# Editing a helical minibinder against a winged helix-turn-helix regulator

The target is a winged helix-turn-helix transcriptional regulator from Hyphomicrobiales, or possibly one domain of it. Its binding site is mostly helical, with hydrophobic patches bordered by charged side chains.

Target sequence: MIPNDIFKALADPTRRAIFEKLASGSMNAVTLRQGMEISQPAMSQHLSVLRNAKLVREERQGRFVNYEVDPEGLALIAEWLAKYRAYWPARIDALKSLLRDMDQ

Starting binder, 93 residues: DSDEDSDEDSKEDKAIFLALVILYLIKDYLENGGDDDTLKDIAELALEIIKTGSKTAIALLQAIVNYFLKVNGDEKDYKKIAEALKKLLKSAQ

Predicted complex (target, then binder):
Amino acid sequence: MIPNDIFKALADPTRRAIFEKLASGSMNAVTLRQGMEISQPAMSQHLSVLRNAKLVREERQGRFVNYEVDPEGLALIAEWLAKYRAYWPARIDALKSLLRDMDQ
Amino acid sequence: DSDEDSDEDSKEDKAIFLALVILYLIKDYLENGGDDDTLKDIAELALEIIKTGSKTAIALLQAIVNYFLKVNGDEKDYKKIAEALKKLLKSAQ
Repeated sequence: MIPNDIFKALADPTRRAIFEKLASGSMNAVTLRQGMEISQPAMSQHLSVLRNAKLVREERQGRFVNYEVDPEGLALIAEWLAKYRAYWPARIDALKSLLRDMDQ
Repeated sequence: DSDEDSDEDSKEDKAIFLALVILYLIKDYLENGGDDDTLKDIAELALEIIKTGSKTAIALLQAIVNYFLKVNGDEKDYKKIAEALKKLLKSAQ
């Protein structure tokens, strides 16, 4: 299931931090590593996991590689969720209540 | 026996999942004629996600907004949804 791959990719706090940075804008691996205490090979491995989960993609710009959120991955998730179209309208208030209870 | 992640990760996963539900709700809104009730649900769910303080769920919501602006930037209904969510995200910062 596509959602399981996403949760597994974001289970790691370092990968969550990487995704959070890229959600604010595309950047290269050197900029991503700033403020993170990980090696270049570790960053490359994290980016590979995020790319394989279709959360991020590479955008090559000459000799530089930038990373950004992958719009194709988001489209696939939307199609998967559409299978449950009839479920969502009846459940929205319950889902909002779930989030409010989580704040306690 | 350090199991400090069990409750925090479960709440994090739920917040992430509900941010993904917003992705579906925006798609549904655009495909089914722009129902005002769906737009209200999007805004209310986004607000509740922001109130959780989950940085990952908020970042995912930001990525969803940027996705719809990039893919459907000329569509006025997409712009309206995206601008409303951007205001919510900005006020939460």

Binder helix 1 lies across target F7, I77, W88 and L99. Helix 2 meets the target from I92 to R100, while helix 3 sits near target R16, F19, E20 and V69. All structures and binding changes here are computed, not measured in the lab.

Each trial modifies the current lead, initially the starting binder, and its edits carry forward only if predicted binding improves. Edits always name binder residues.

## 1. A15F, L23A, E31D

Together, A15F, L23A and E31D reduce predicted binding. In helix 1, L23 rests against target L74, I77 and A78, A15 grazes target L99, and E31 has no stable partner. The variant cannot be placed reliably, so its contacts are unknown. Shortening L23 may leave a hydrophobic gap, though the bulky F15 could also interfere.

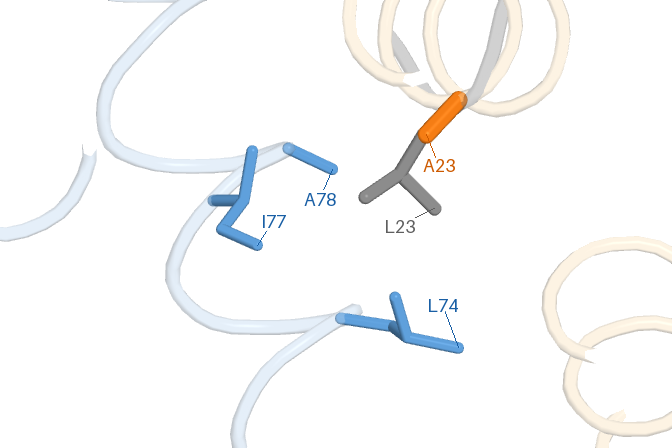
L23A beside target L74, I77 and A78, with the old side chain gray, the new one orange and target residues blue. Here and below, any dashes link polar atoms that lie close in one sampled model; the text goes by what most predictions agree on, which may be fewer bonds.

## 2. D41N

D41N leaves predicted binding essentially unchanged and is not kept. On helix 2, D41 touches target I92 and forms a salt bridge with target K96, but lies near the negative target D93. Asparagine retains the packing and hydrogen-bonds to the lysine. Relief from repulsion plausibly offsets the lost salt bridge.

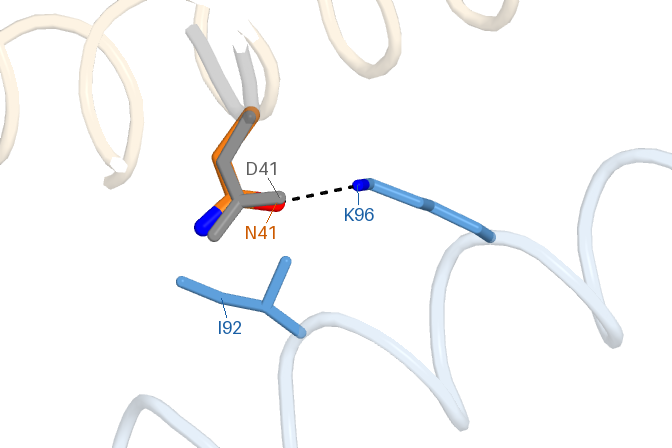
D41N with target I92 and K96.

## 3. D13G, K27A, Y67F

The calculation disfavors D13G, K27A and Y67F as a set. In the current lead, D13 contacts target F7, K27 touches target A78 and pairs with target E79, and Y67 meets target P71 and L74. No dependable complex emerges after editing. Glycine may loosen helix 1 and alanine cannot form the salt bridge, but the effects cannot be separated.

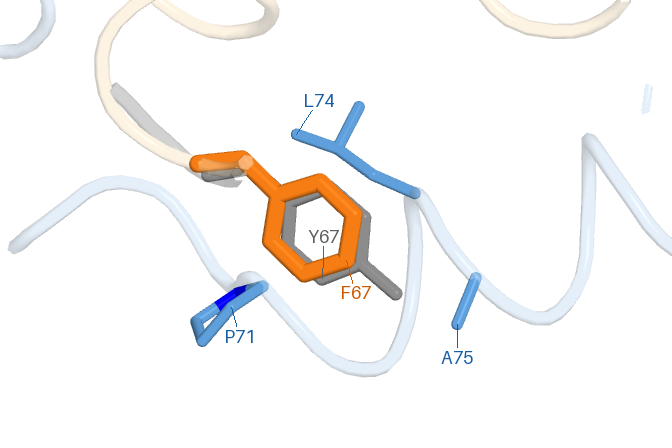
Y67F near target P71, L74 and A75.

## 4. T56Y

Predicted binding is sharply reduced by T56Y. T56, on helix 3, sits against target R16 and hydrogen-bonds to target E20 through both backbone and side chain. With tyrosine, the binder's placement becomes uncertain. Its hydroxyl lies at the end of a large ring, probably too far out to reproduce threonine's short-range bonding.

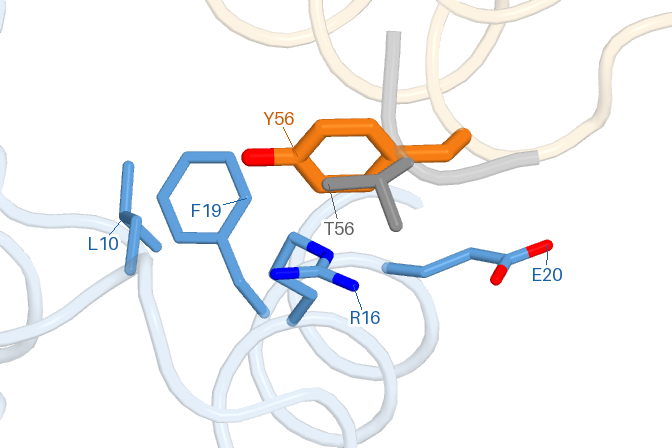
T56Y among target L10, R16, F19 and E20.

## 5. D1S

D1S improves predicted binding and enters the current lead. Neither aspartate nor serine at this N-terminal position holds a steady contact with the target. Elsewhere, binder L45 gains packing against target L95, but the contacts do not explain how the edit helps.

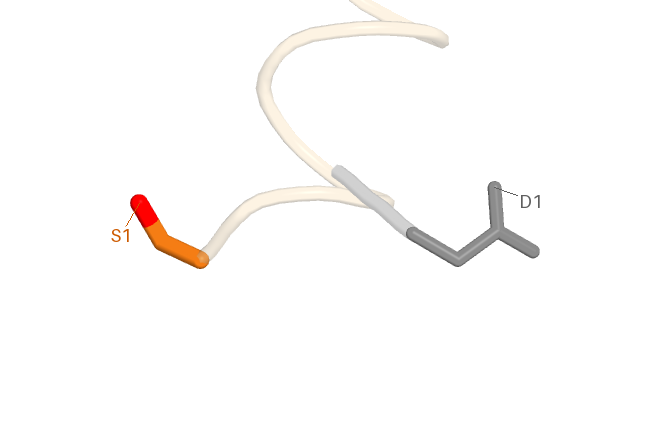
D1S, with the old binder laid onto the new pose and no target residue close enough to draw.

## 6. I16T, E44D, I64F

With I16T, E44D and I64F, predicted binding is greatly reduced. Beforehand, I16 covers target F7 and L10, E44 forms a salt bridge with target K96, and I64 only brushes target L74. The variant has no trustworthy bound arrangement. Threonine offers less hydrophobic surface, aspartate has less reach, and phenylalanine may crowd helix 3; any could contribute.

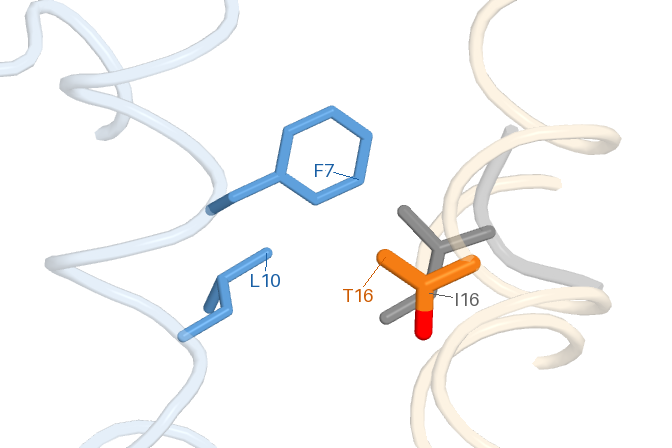
I16T beside target F7 and L10.

## 7. A15S, F17N, E48K

A15S, F17N and E48K are together strongly disfavored by the calculation. In the current lead, F17 lies against target F7 and W88, E48 meets target L99, and A15 skims target L99 and M102. The edited binder cannot be positioned with confidence. Replacing an aromatic ring with a polar amide is a likely cost, as is putting lysine near the positive target K96 and R100.

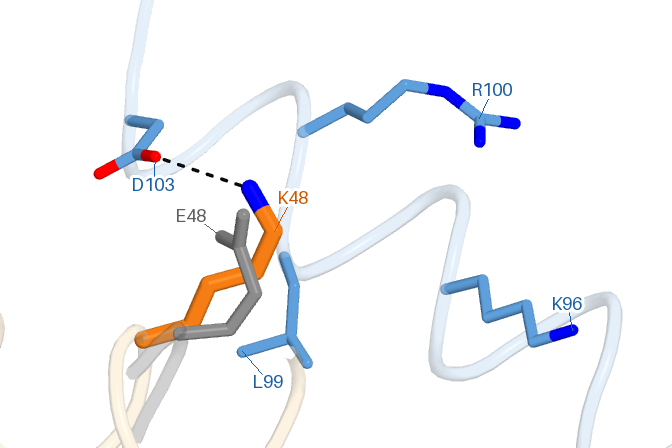
E48K with target K96, L99, R100 and D103.

## 8. D13M, A15I, D28E

Predicted binding is improved by D13M, A15I and D28E, and all carry forward. Where D13 touches only target F7, M13 also reaches target L10 and A11. I15 remains marginal against target L99 and M102, and position 28 has no steady partner before or after.

Among other shifts, binder L25 gains target I92, while binder I16 loses target F7. A flexible, nonpolar methionine should suit this hydrophobic patch better than aspartate, although the trial does not isolate it.

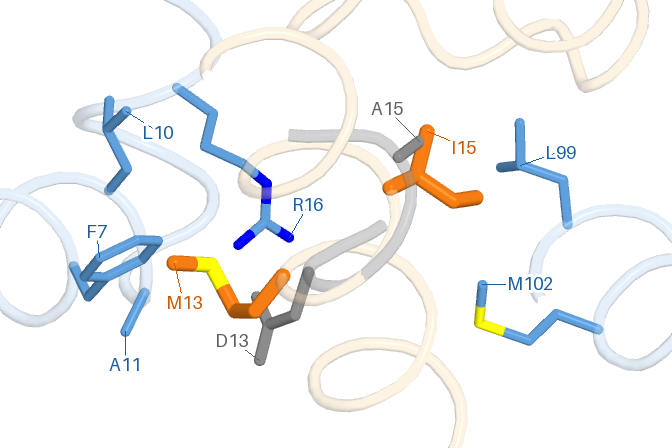
D13M and A15I with target F7, L10, A11, L99 and M102.

## 9. K27H, E44Q, Y67F

Combining K27H, E44Q and Y67F reduces predicted binding. H27, like the lysine it replaces, just brushes target A78. Q44 trades a salt bridge with target K96 for a glancing contact, while F67 keeps target P71 and adds target L74. Binder K55 also loses target E20. The missing charge pair may outweigh the added packing.

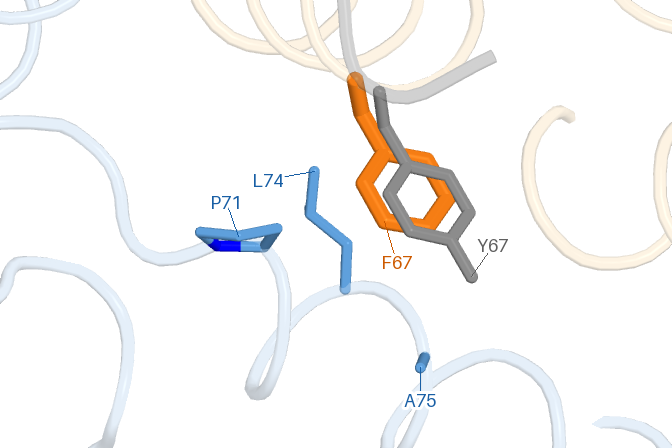
Y67F alongside target P71, L74 and A75.

## 10. L23Y, D41E, Q62K

The calculation disfavors L23Y with D41E and Q62K. Y23 retains target L74 and A78 and adds target A75. E41 keeps the salt bridge to target K96, but leaves target I92 and approaches the like-charged target D93. K62 loses a faint contact with target A23.

Binder V21 and L45 also part from target W88 and L95, respectively. Repulsion or the larger ring may be unsettling the wider interface.

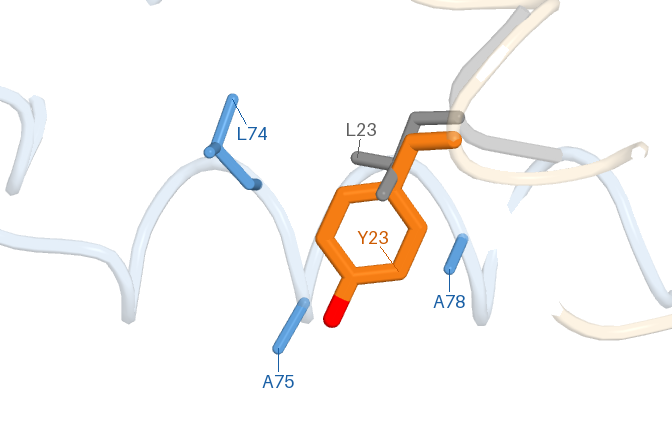
L23Y against target L74, A75 and A78.

## 11. L18A, L20F, D41N

L18A, L20F and D41N improve predicted binding and join the current lead. F20 keeps leucine's contacts with target F7 and I77 and extends to target I6. The smaller A18 still touches target L95 and L99, and N41 again exchanges the salt bridge to target K96 for a hydrogen bond. Binder I15 and E44 gain packing on target M102 and K96, respectively.

Since D41N alone is neutral in trial 2, a better fit along helix 1 is the likelier explanation, though the surrounding sequence now differs.

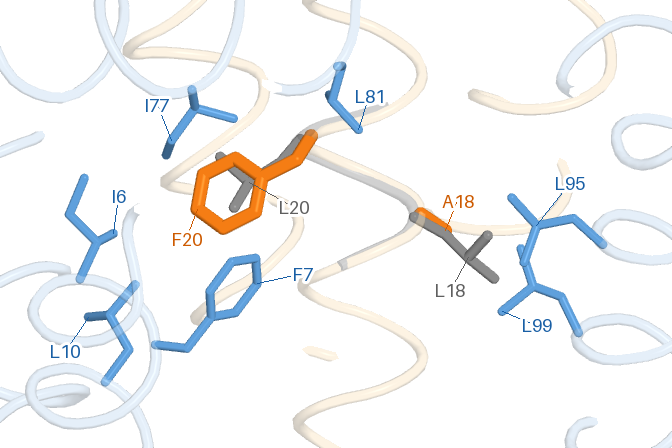
L20F and L18A with target I6, F7, I77, L95 and L99.

## 12. F17I, I49R, K51H

F17I, I49R and K51H bring a large reduction in predicted binding. F17 nestles among target F7, L81 and W88, whereas I49 and K51 scarcely reach target L99 and D103. The new contacts are too uncertain to read. As in trial 7, losing the ring is a plausible cause, but putting a charge in place of I49 could also disturb helix 2.

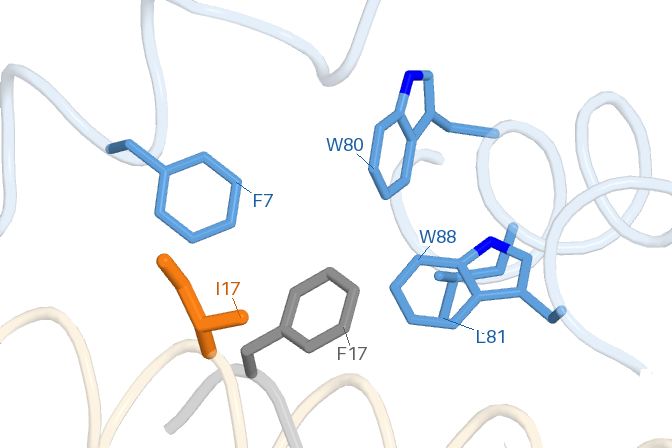
F17I among target F7, W80, L81 and W88.

## 13. K14I, D36E, F68Y

K14I, D36E and F68Y are strongly favored by the calculation and are retained. I14 touches target M102, as lysine does, but offers it a wholly nonpolar side chain. Y68 engages target L74 and A75, where F68 has no stable contact. Position 36 stays without a target partner.

Binder F20, K27 and E48 gain target L10, A82 and K96, respectively. Meanwhile, binder Y67 leaves target P71 and L74, and T56 loses packing against target E20 but still hydrogen-bonds to it. The interface appears to resettle, and no single edit can take the credit.

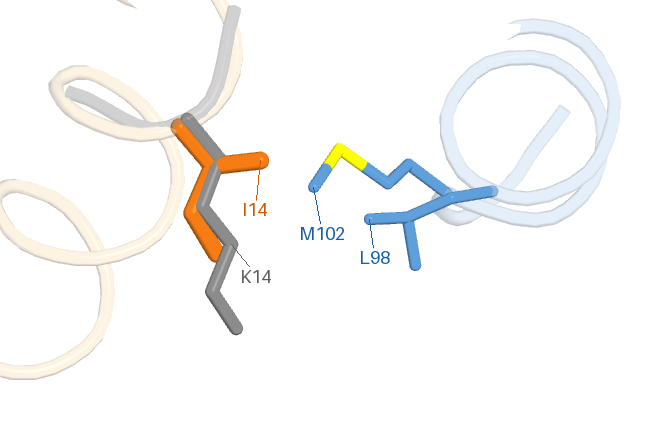
K14I near target L98 and M102.

## 14. D3V, E4D, K27R

Predicted binding is about the same with D3V, E4D and K27R, so the current lead stands. Positions 3 and 4 make no lasting target contact in either form. R27 lies along target A78, E79 and A82 just as K27 does, suggesting that either long, positive side chain can serve.

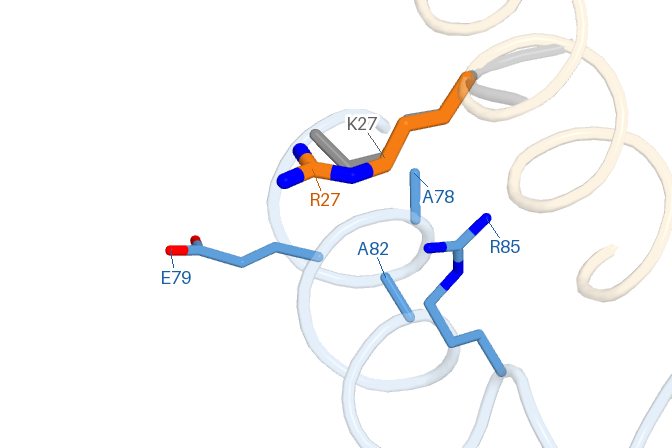
K27R with target A78, E79, A82 and R85.

## 15. T56D

T56D greatly reduces predicted binding. Aspartate gains a salt bridge with target R16, but threonine's hydrogen bonds to target E20 disappear. Binder K27, A59 and Q62 also lose target A82, F19 and A23, respectively. A carboxylate cannot donate a hydrogen bond and may repel the glutamate. Together with T56Y, this suggests a need for a compact, neutral donor.

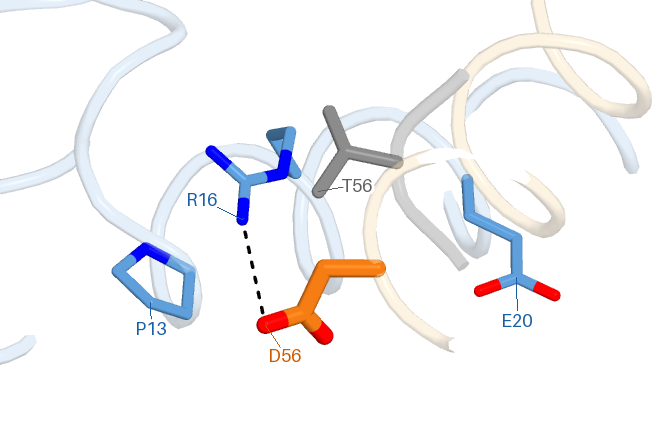
T56D beside target P13, R16 and E20.

## 16. E8K, L45I, E75S

The set E8K, L45I and E75S is disfavored by the calculation. Binder positions 8 and 75 lack steady target contacts before and after. L45 rests on target L95, whereas I45 meets target I92 and K96. Some contacts form elsewhere, but binder F20, Y24 and K27 lose target L10, R85 and A82, respectively. Isoleucine branches closer to the backbone and may shift the packing, although the charge changes could also matter.

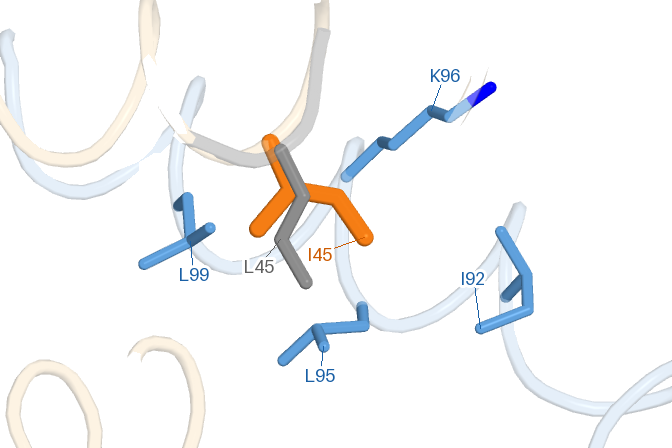
L45I with target I92, L95, K96 and L99.

## 17. Y24F

Y24F reduces predicted binding. On helix 1, either ring contacts target L81, A82, R85 and W88, so local packing does not explain the result. Farther away, binder I14 gains target L98, but Q62 and A63 lose target A23 and F19, and binder N66 loses its hydrogen bond to the backbone of target A23. The hydroxyl may help set the binder's overall position.

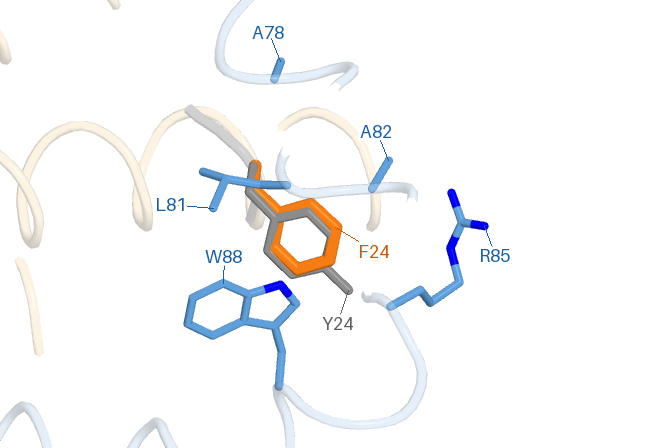
Y24F against target L81, A82, R85 and W88.

## What this target wants from a binder

The best design comes from trial 13, with predicted binding greatly improved over the start. It carries D1S, D13M, K14I, A15I, L18A, L20F, D28E, D36E, D41N and F68Y.

Final sequence: SSDEDSDEDSKEMIIIFAAFVILYLIKEYLENGGDEDTLKNIAELALEIIKTGSKTAIALLQAIVNYYLKVNGDEKDYKKIAEALKKLLKSAQ

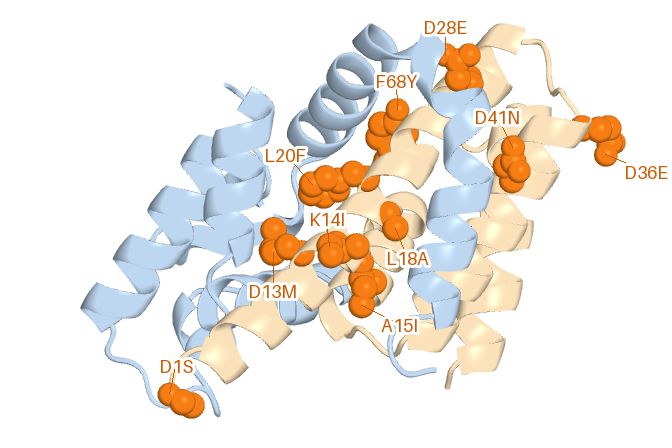
The final complex, with the target pale blue, the binder pale orange and side chains that differ from the start as orange spheres.

The predictions favor a broad hydrophobic face on helix 1. Binder M13, F17 and F20 surround target F7, while F17, V21 and Y24 cover target W88, with tyrosine preferred over phenylalanine at 24. Binder L23 fits target L74, I77 and A78, and the nonpolar I14, I15 and small A18 meet the target from L95 to M102.

Polar side chains suit the borders. Binder E28 and E31 pair with target R85, E44 with target K96, and E48 with target R100, while neutral N41 avoids a like charge near target D93. Beside these, binder L45 rests on target L95. On helix 3, the predictions favor T56 hydrogen-bonding to target E20 and a design with Y68 against target L74 and A75.

Single edits argue most directly against tyrosine or aspartate at binder position 56 and against removing the Y24 hydroxyl. Grouped edits suggest, less firmly, avoiding loss of the F17 ring, a smaller or larger residue at 23, a shortened or neutralized E44, and a reversed charge at 48.